The target was the UPF0225 protein Asuc_0343 from Actinobacillus succinogenes.

Target sequence: MTALCPCQSGLDYADCCEPFHSFKTCPQTAEQLMRSRYCAYVLKNIDYVIQTTVPGQQAQLDKTLLQDWANDTSWTGLQIVRHQPAVSKIHSKVEFNAFFKVNDEKQTHNENSLFVKIDGRWYFVDSTVELPNQKHPCLCGSGKKFKHCCGAYL

Starting minibinder sequence: SERRRVRRKAERLIRRGERAARLAREQGDYDIAEMIERLIPLIEKLMKSPNFYKNQYLKIAVTMLVVLVRHVEKLSQ

All structures and changes in binding described here were predicted by a computational model, not measured.

The first mutant had arginine in place of Lys45 in binder helix 2 and phenylalanine in place of Tyr57 in helix 3. The lysine had rested on target Leu65, while the tyrosine lay against target Tyr41, Leu66 and Trp69. Predicted binding was reduced, so the starting design remained the parent. Arg45 added a salt bridge to target Asp62. Phe57 kept the packing but lost the tyrosine's side-chain hydrogen bond to Tyr41 and its backbone bond to Trp69, a plausible cost, though neither mutation was tested alone.

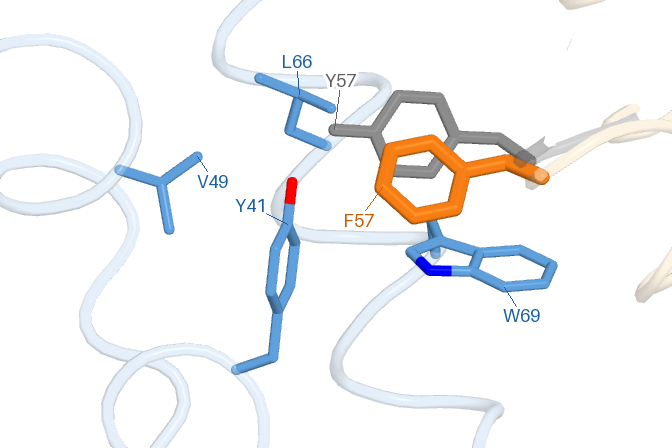
Phenylalanine in place of Tyr57 near target Tyr41, Leu66 and Trp69, with the old side chain gray, the new one orange and target residues blue. Each close-up shows one of several predicted models, with close polar atoms joined by dashes; only those that persist from model to model count as bonds in the text.

Lysine was tried in place of Pro50, a binder loop residue that only grazed target Glu130. Predicted affinity was about the same, and the mutation was not kept. The lysine hardly reached Glu130 either, suggesting that a nearby opposite charge offered little without a close pairing.

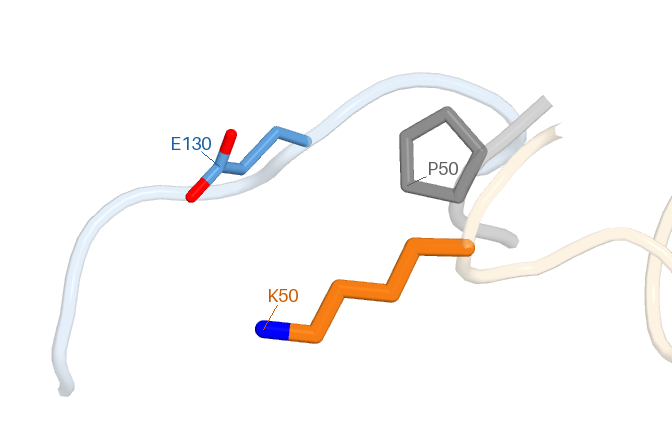
Lysine in place of Pro50, beside target Glu130.

Asparagine in place of Leu46 in helix 2 came with histidine in place of Thr63 in helix 3. The leucine had touched target Leu65, and the threonine target Phe100 and Gln107. Predicted affinity was far lower. Asn46 scarcely met Leu65, while His63 hydrogen-bonded to Gln107 but left Phe100. One new polar contact probably could not repay the loss of hydrophobic packing at both sites.

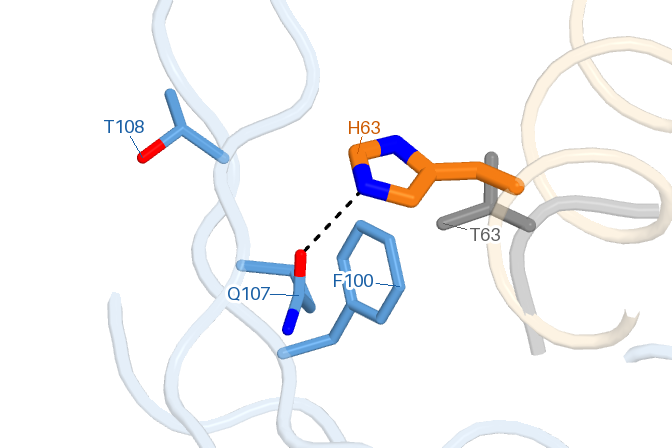
Histidine in place of Thr63, with target Phe100 and Gln107.

The next mutant carried threonine in place of Asn51, valine in place of Ile60 and isoleucine in place of Thr63. In the loop, Asn51 had contacted target Thr128 and the Val129 backbone. In helix 3, Ile60 had sat among target Trp69, Trp75, Phe100 and His109, with Thr63 against Phe100 and Gln107. Predicted binding was essentially unchanged, and the parent stayed. Thr51 bonded to the Thr128 backbone, the shorter Val60 lost only Trp75, and Ile63 kept both neighbors. These modest changes in shape may have been tolerated, or their effects may have canceled.

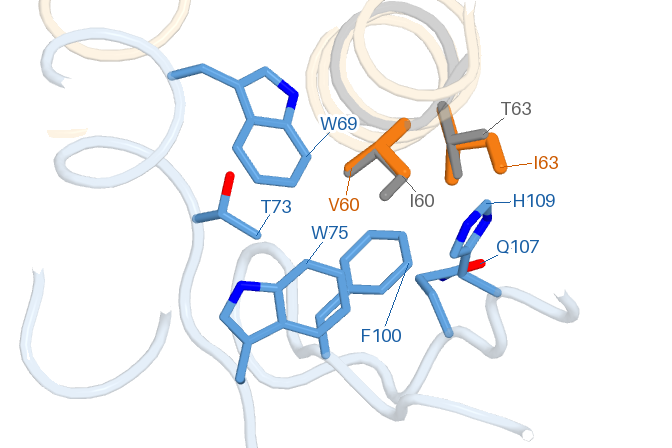
Valine in place of Ile60 and isoleucine in place of Thr63, among target Trp69, Trp75, Phe100, Gln107 and His109.

Phenylalanine in place of Tyr57, the hydrogen-bond partner of target Tyr41, was then paired with tyrosine in place of Thr63, which lay on target Phe100 and Gln107. Together they were expected to hurt binding greatly. The Tyr41 bond disappeared again, and Tyr63, like histidine before it, bonded to Gln107 while losing Phe100. A bulky ring seemed to fit position 63 poorly, although its share of the loss was not isolated.

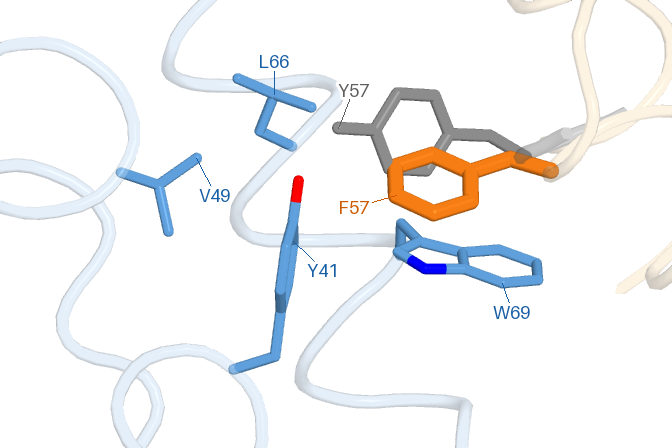
Phenylalanine in place of Tyr57, surrounded by target Tyr41, Val49, Leu66 and Trp69.

Another mutant combined arginine in place of Pro50, lysine in place of Val67 and phenylalanine in place of Leu68. The proline had brushed target Glu130. The other two, in helix 3, had shared target Val102, with the valine also touching Glu105 and the leucine Asn103. Predicted binding was sharply reduced. Arg50 formed a salt bridge with Glu130 and Phe68 retained the leucine's partners, while Lys67 traded Glu105 for target Gln107. Larger side chains around Val102 may have cost more than the bridge supplied.

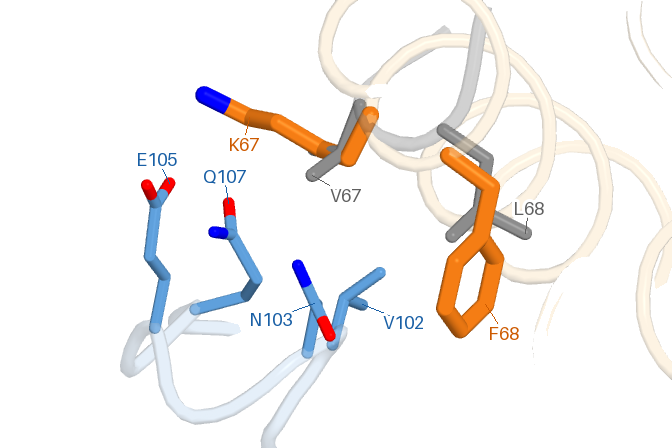
Lysine in place of Val67 and phenylalanine in place of Leu68, facing target Val102, Asn103, Glu105 and Gln107.

Arginine in place of Val67 was tested alone, changing a residue that sat against target Val102 and Glu105. Predicted affinity was lower. Arg67 still touched Val102, reached target Gln107 and made a salt bridge with Glu105, so its contacts did not explain the decline. Possibly a long, flexible, charged chain paid more to shed water and settle there than compact valine did.

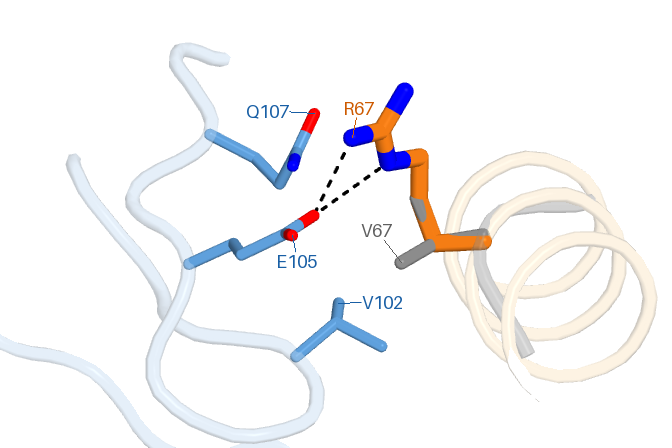
Arginine in place of Val67, with target Val102, Glu105 and Gln107.

Asparagine in place of Val67 put a small, neutral, polar group at the same contact with target Val102 and Glu105. This mutation was also expected to hurt. Asn67 stayed on Val102 and hydrogen-bonded to target Gln107 but lost Glu105. Taken with the arginine result, this suggested that the site preferred a nonpolar side chain even when polar partners were available.

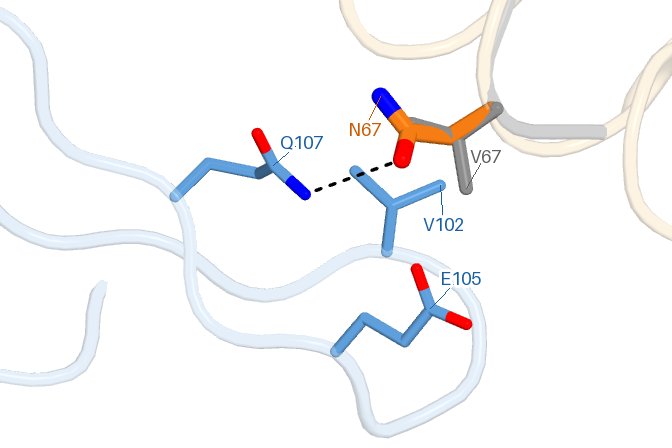
Asparagine in place of Val67, near target Val102, Glu105 and Gln107.

Arginine in place of Lys45, which touched target Leu65, returned alongside aspartate in place of Tyr57, the ring lying against target Tyr41, Leu66 and Trp69. The mutant had lower predicted affinity than the parent. Arg45 formed a salt bridge with target Asp68, but Asp57 retained only Trp69, to which it hydrogen-bonded. A short carboxylate was probably a poor substitute for a ring in this largely hydrophobic patch.

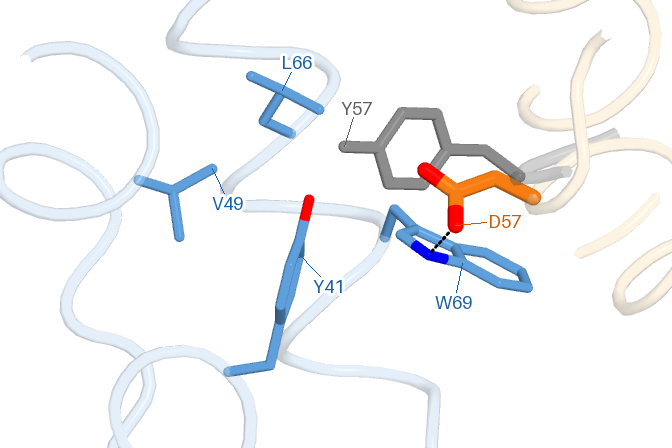
Aspartate in place of Tyr57, with target Tyr41, Leu66 and Trp69.

Arginine in place of Lys45 was next combined with arginine in place of Lys74. Lys45 had leaned on target Leu65, whereas Lys74, near the end of helix 3, had no consistent partner. Predicted binding improved, and this mutant became the parent. Arg45 kept Leu65 and paired with target Asp68, and Arg74 paired with target Glu105. Arginine's reach and broad charged group likely suited these acidic residues. The result also suggested that the earlier losses involving Arg45 owed more to replacing Tyr57.

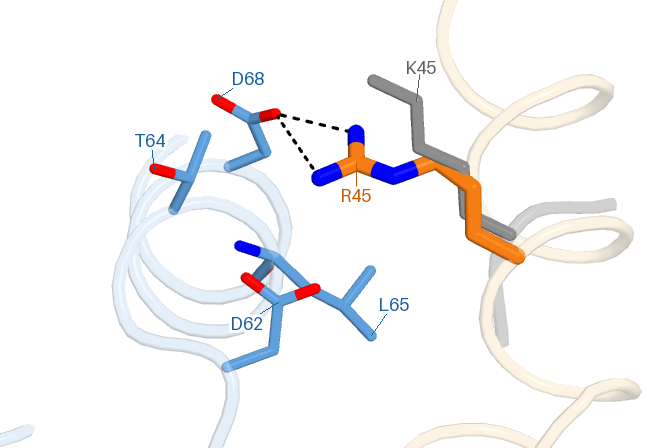
Arginine in place of Lys45, alongside target Asp62, Leu65 and Asp68.

The new parent received isoleucine in place of Met64 and asparagine in place of Val67, both in helix 3. The methionine had spanned target Phe100 and Val102, and the valine Val102 and Glu105. Predicted affinity was much lower. Ile64 kept the same partners and Asn67 again bonded to target Gln107, but the bridge from binder Arg74 to Glu105 disappeared. Asparagine had already been unfavorable alone, and the lost bridge or the branched shape at position 64 may have added to the cost.

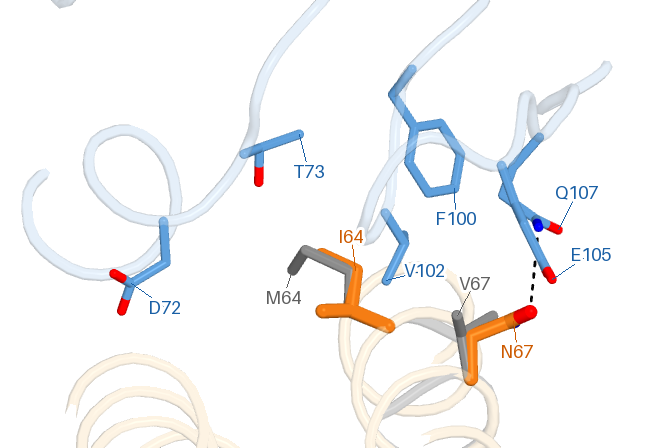
Isoleucine in place of Met64 and asparagine in place of Val67, near target Phe100, Val102, Glu105 and Gln107.

A triple mutant had glutamate in place of Asp31, glutamate in place of Tyr57 and glutamine in place of Met64. Asp31 in helix 2 had made no lasting contact, Tyr57 had met target Tyr41, Leu66 and Trp69, and Met64 had covered target Phe100 and Val102. Predicted binding was reduced. Glu31 stayed out of the interface, and Glu57 preserved the hydrogen bonds but no longer packed against Tyr41. Gln64 bonded to the backbone of target Asp72 and left Phe100. Hydrogen bonds apparently could not replace packing against these aromatic residues.

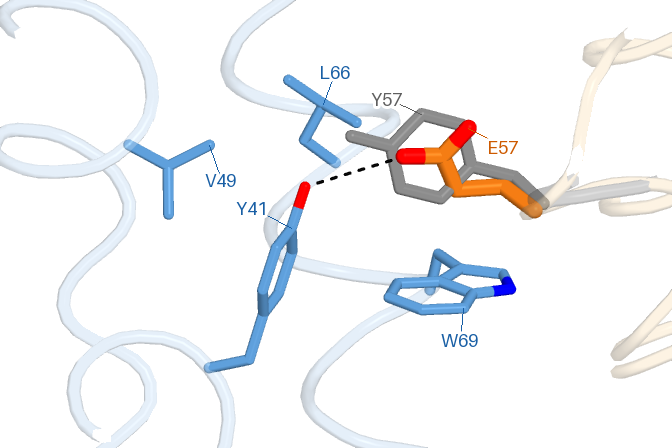
Glutamate in place of Tyr57, among target Tyr41, Leu66 and Trp69.

Tyrosine in place of Arg38 in helix 2 accompanied glutamate in place of Gln56 in helix 3. The arginine had formed a salt bridge with target Asp72, and the glutamine had touched target Glu111. A large drop in predicted affinity followed. Tyr38 hydrogen-bonded to Asp72 and the backbone of target Asp68, while Glu56 met target His109 and sat close to the like charge of Glu111. Removing an attraction and adding a repulsion both seemed ill suited to this acidic surface.

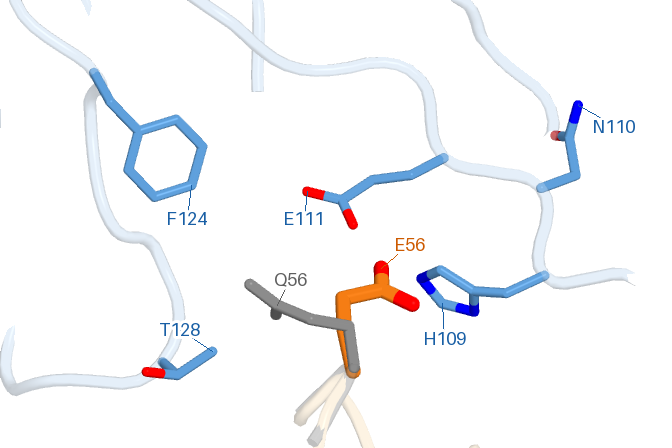
Glutamate in place of Gln56, with target His109 and Glu111.

Phenylalanine in place of Gln56, the neighbor of target Glu111, was tried by itself. Predicted affinity was higher, and the mutation joined the two arginines in the parent. Phe56 lay against target His109 and Thr128 instead of Glu111. Its broad, uncharged ring probably covered this surface more effectively than the flexible amide had.

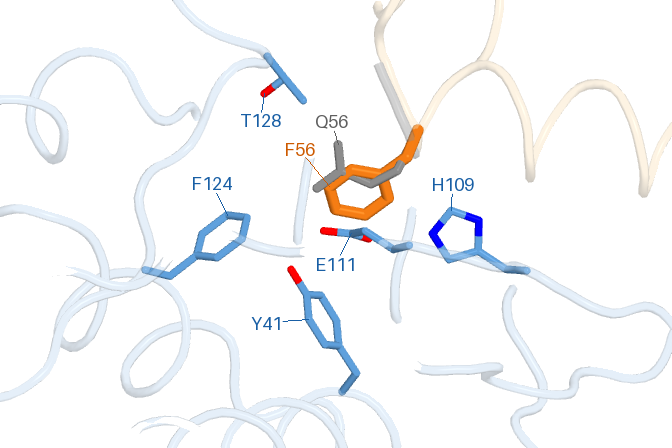
Phenylalanine in place of Gln56, near target His109, Glu111 and Thr128.

Glutamate in place of Phe56 then changed the side chain resting on target His109 and Thr128. This was expected to hurt binding, so phenylalanine stayed. Glu56 held only His109, and binder Met35, Arg38 and Leu42 lost some packing. The missing ring, perhaps together with a negative charge in an acidic neighborhood, was the likely cause.

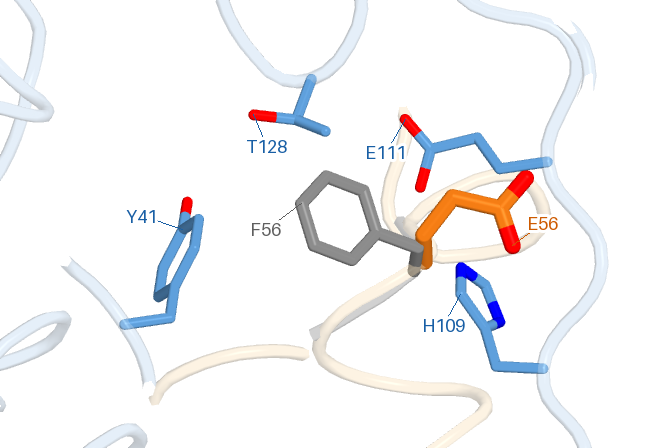
Glutamate in place of Phe56, beside target His109, Glu111 and Thr128.

Phenylalanine in place of Leu46, arginine in place of Lys54 and threonine in place of Ala61 were introduced together. Leu46 had touched target Leu65, Lys54 in the loop had no regular partner, and Ala61 in helix 3 had only skimmed target Trp69. Predicted binding was improved, and all three passed into the parent. Phe46 extended across target Leu65, Leu66 and Trp69, Thr61 hydrogen-bonded to Trp69, and Arg54 remained unengaged. Fuller enclosure of the tryptophan was a likely reason, though no single mutation could be credited.

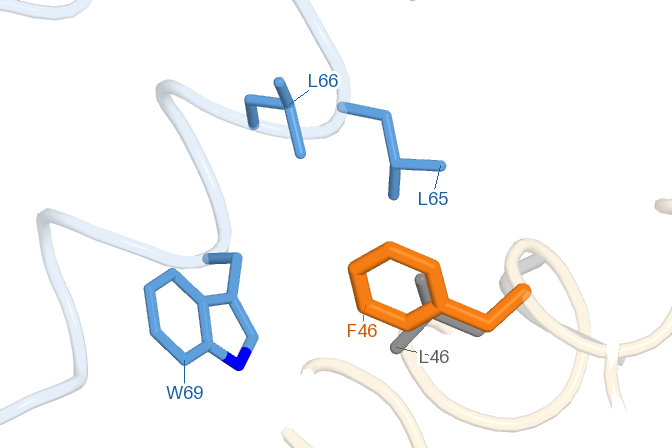
Phenylalanine in place of Leu46, facing target Leu65, Leu66 and Trp69.

Aspartate in place of Asn51 altered the loop residue that hydrogen-bonded to the backbone of target Val129. Predicted binding was about level, and the parent was retained. Asp51 lost that bond and made only glancing contact with target Ser127, Val129 and Leu131. Binder Phe56 meanwhile exchanged target His109 for Glu111 and Phe124. Either the bond mattered little or the rearrangement made up for it.

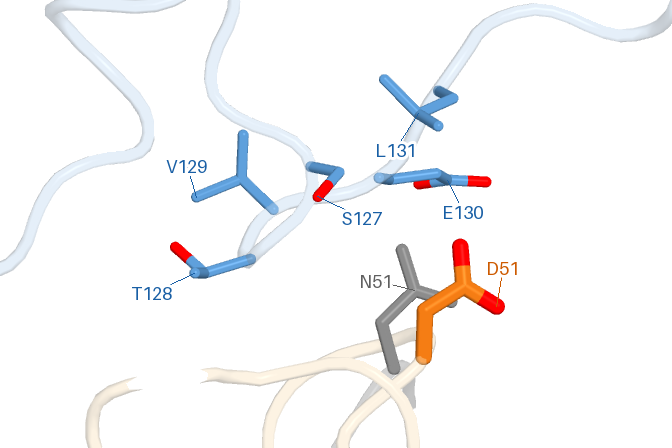
Aspartate in place of Asn51, with target Ser127, Val129 and Leu131.

The best design overall carried Arg45, Phe46, Arg54, Phe56, Thr61 and Arg74, and its predicted affinity was far higher than that of the start, with a confidently modelled interface.

Final sequence: SERRRVRRKAERLIRRGERAARLAREQGDYDIAEMIERLIPLIERFMKSPNFYRNFYLKITVTMLVVLVRHVERLSQ

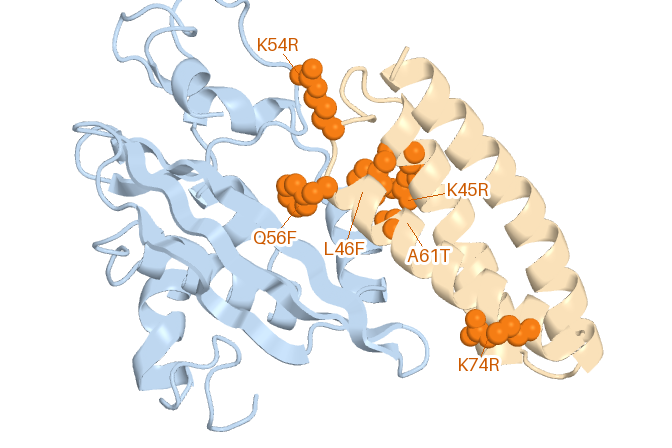
The final complex, with the target pale blue, the binder pale orange and side chains that differ from the start as orange spheres.

The predictions favored a binder that covered target Tyr41, Leu65, Leu66 and Trp69 with hydrophobic and aromatic side chains. Binder Leu42, Phe46, Tyr57 and Ile60 did this, with Tyr57 also hydrogen-bonding to Tyr41 and Thr61 to Trp69. An aromatic ring at binder position 56 suited target His109 and Thr128. Around target Phe100 and Val102, the preferred arrangement was a compact, branched residue at binder position 63 followed by nonpolar Met64, Val67 and Leu68. Binder arginines at 38, 45 and 74 matched target Asp72, Asp68 and Glu105, respectively.

The predictions disfavored glutamate at binder position 56 and polar or charged residues at 67. On evidence from combined mutations only, they also argued against replacing Tyr57, Arg38 or Met64, making position 46 polar, or placing a ring at 63. New hydrogen bonds and salt bridges accompanied improved predicted binding only when the hydrophobic packing at the mutated sites was preserved.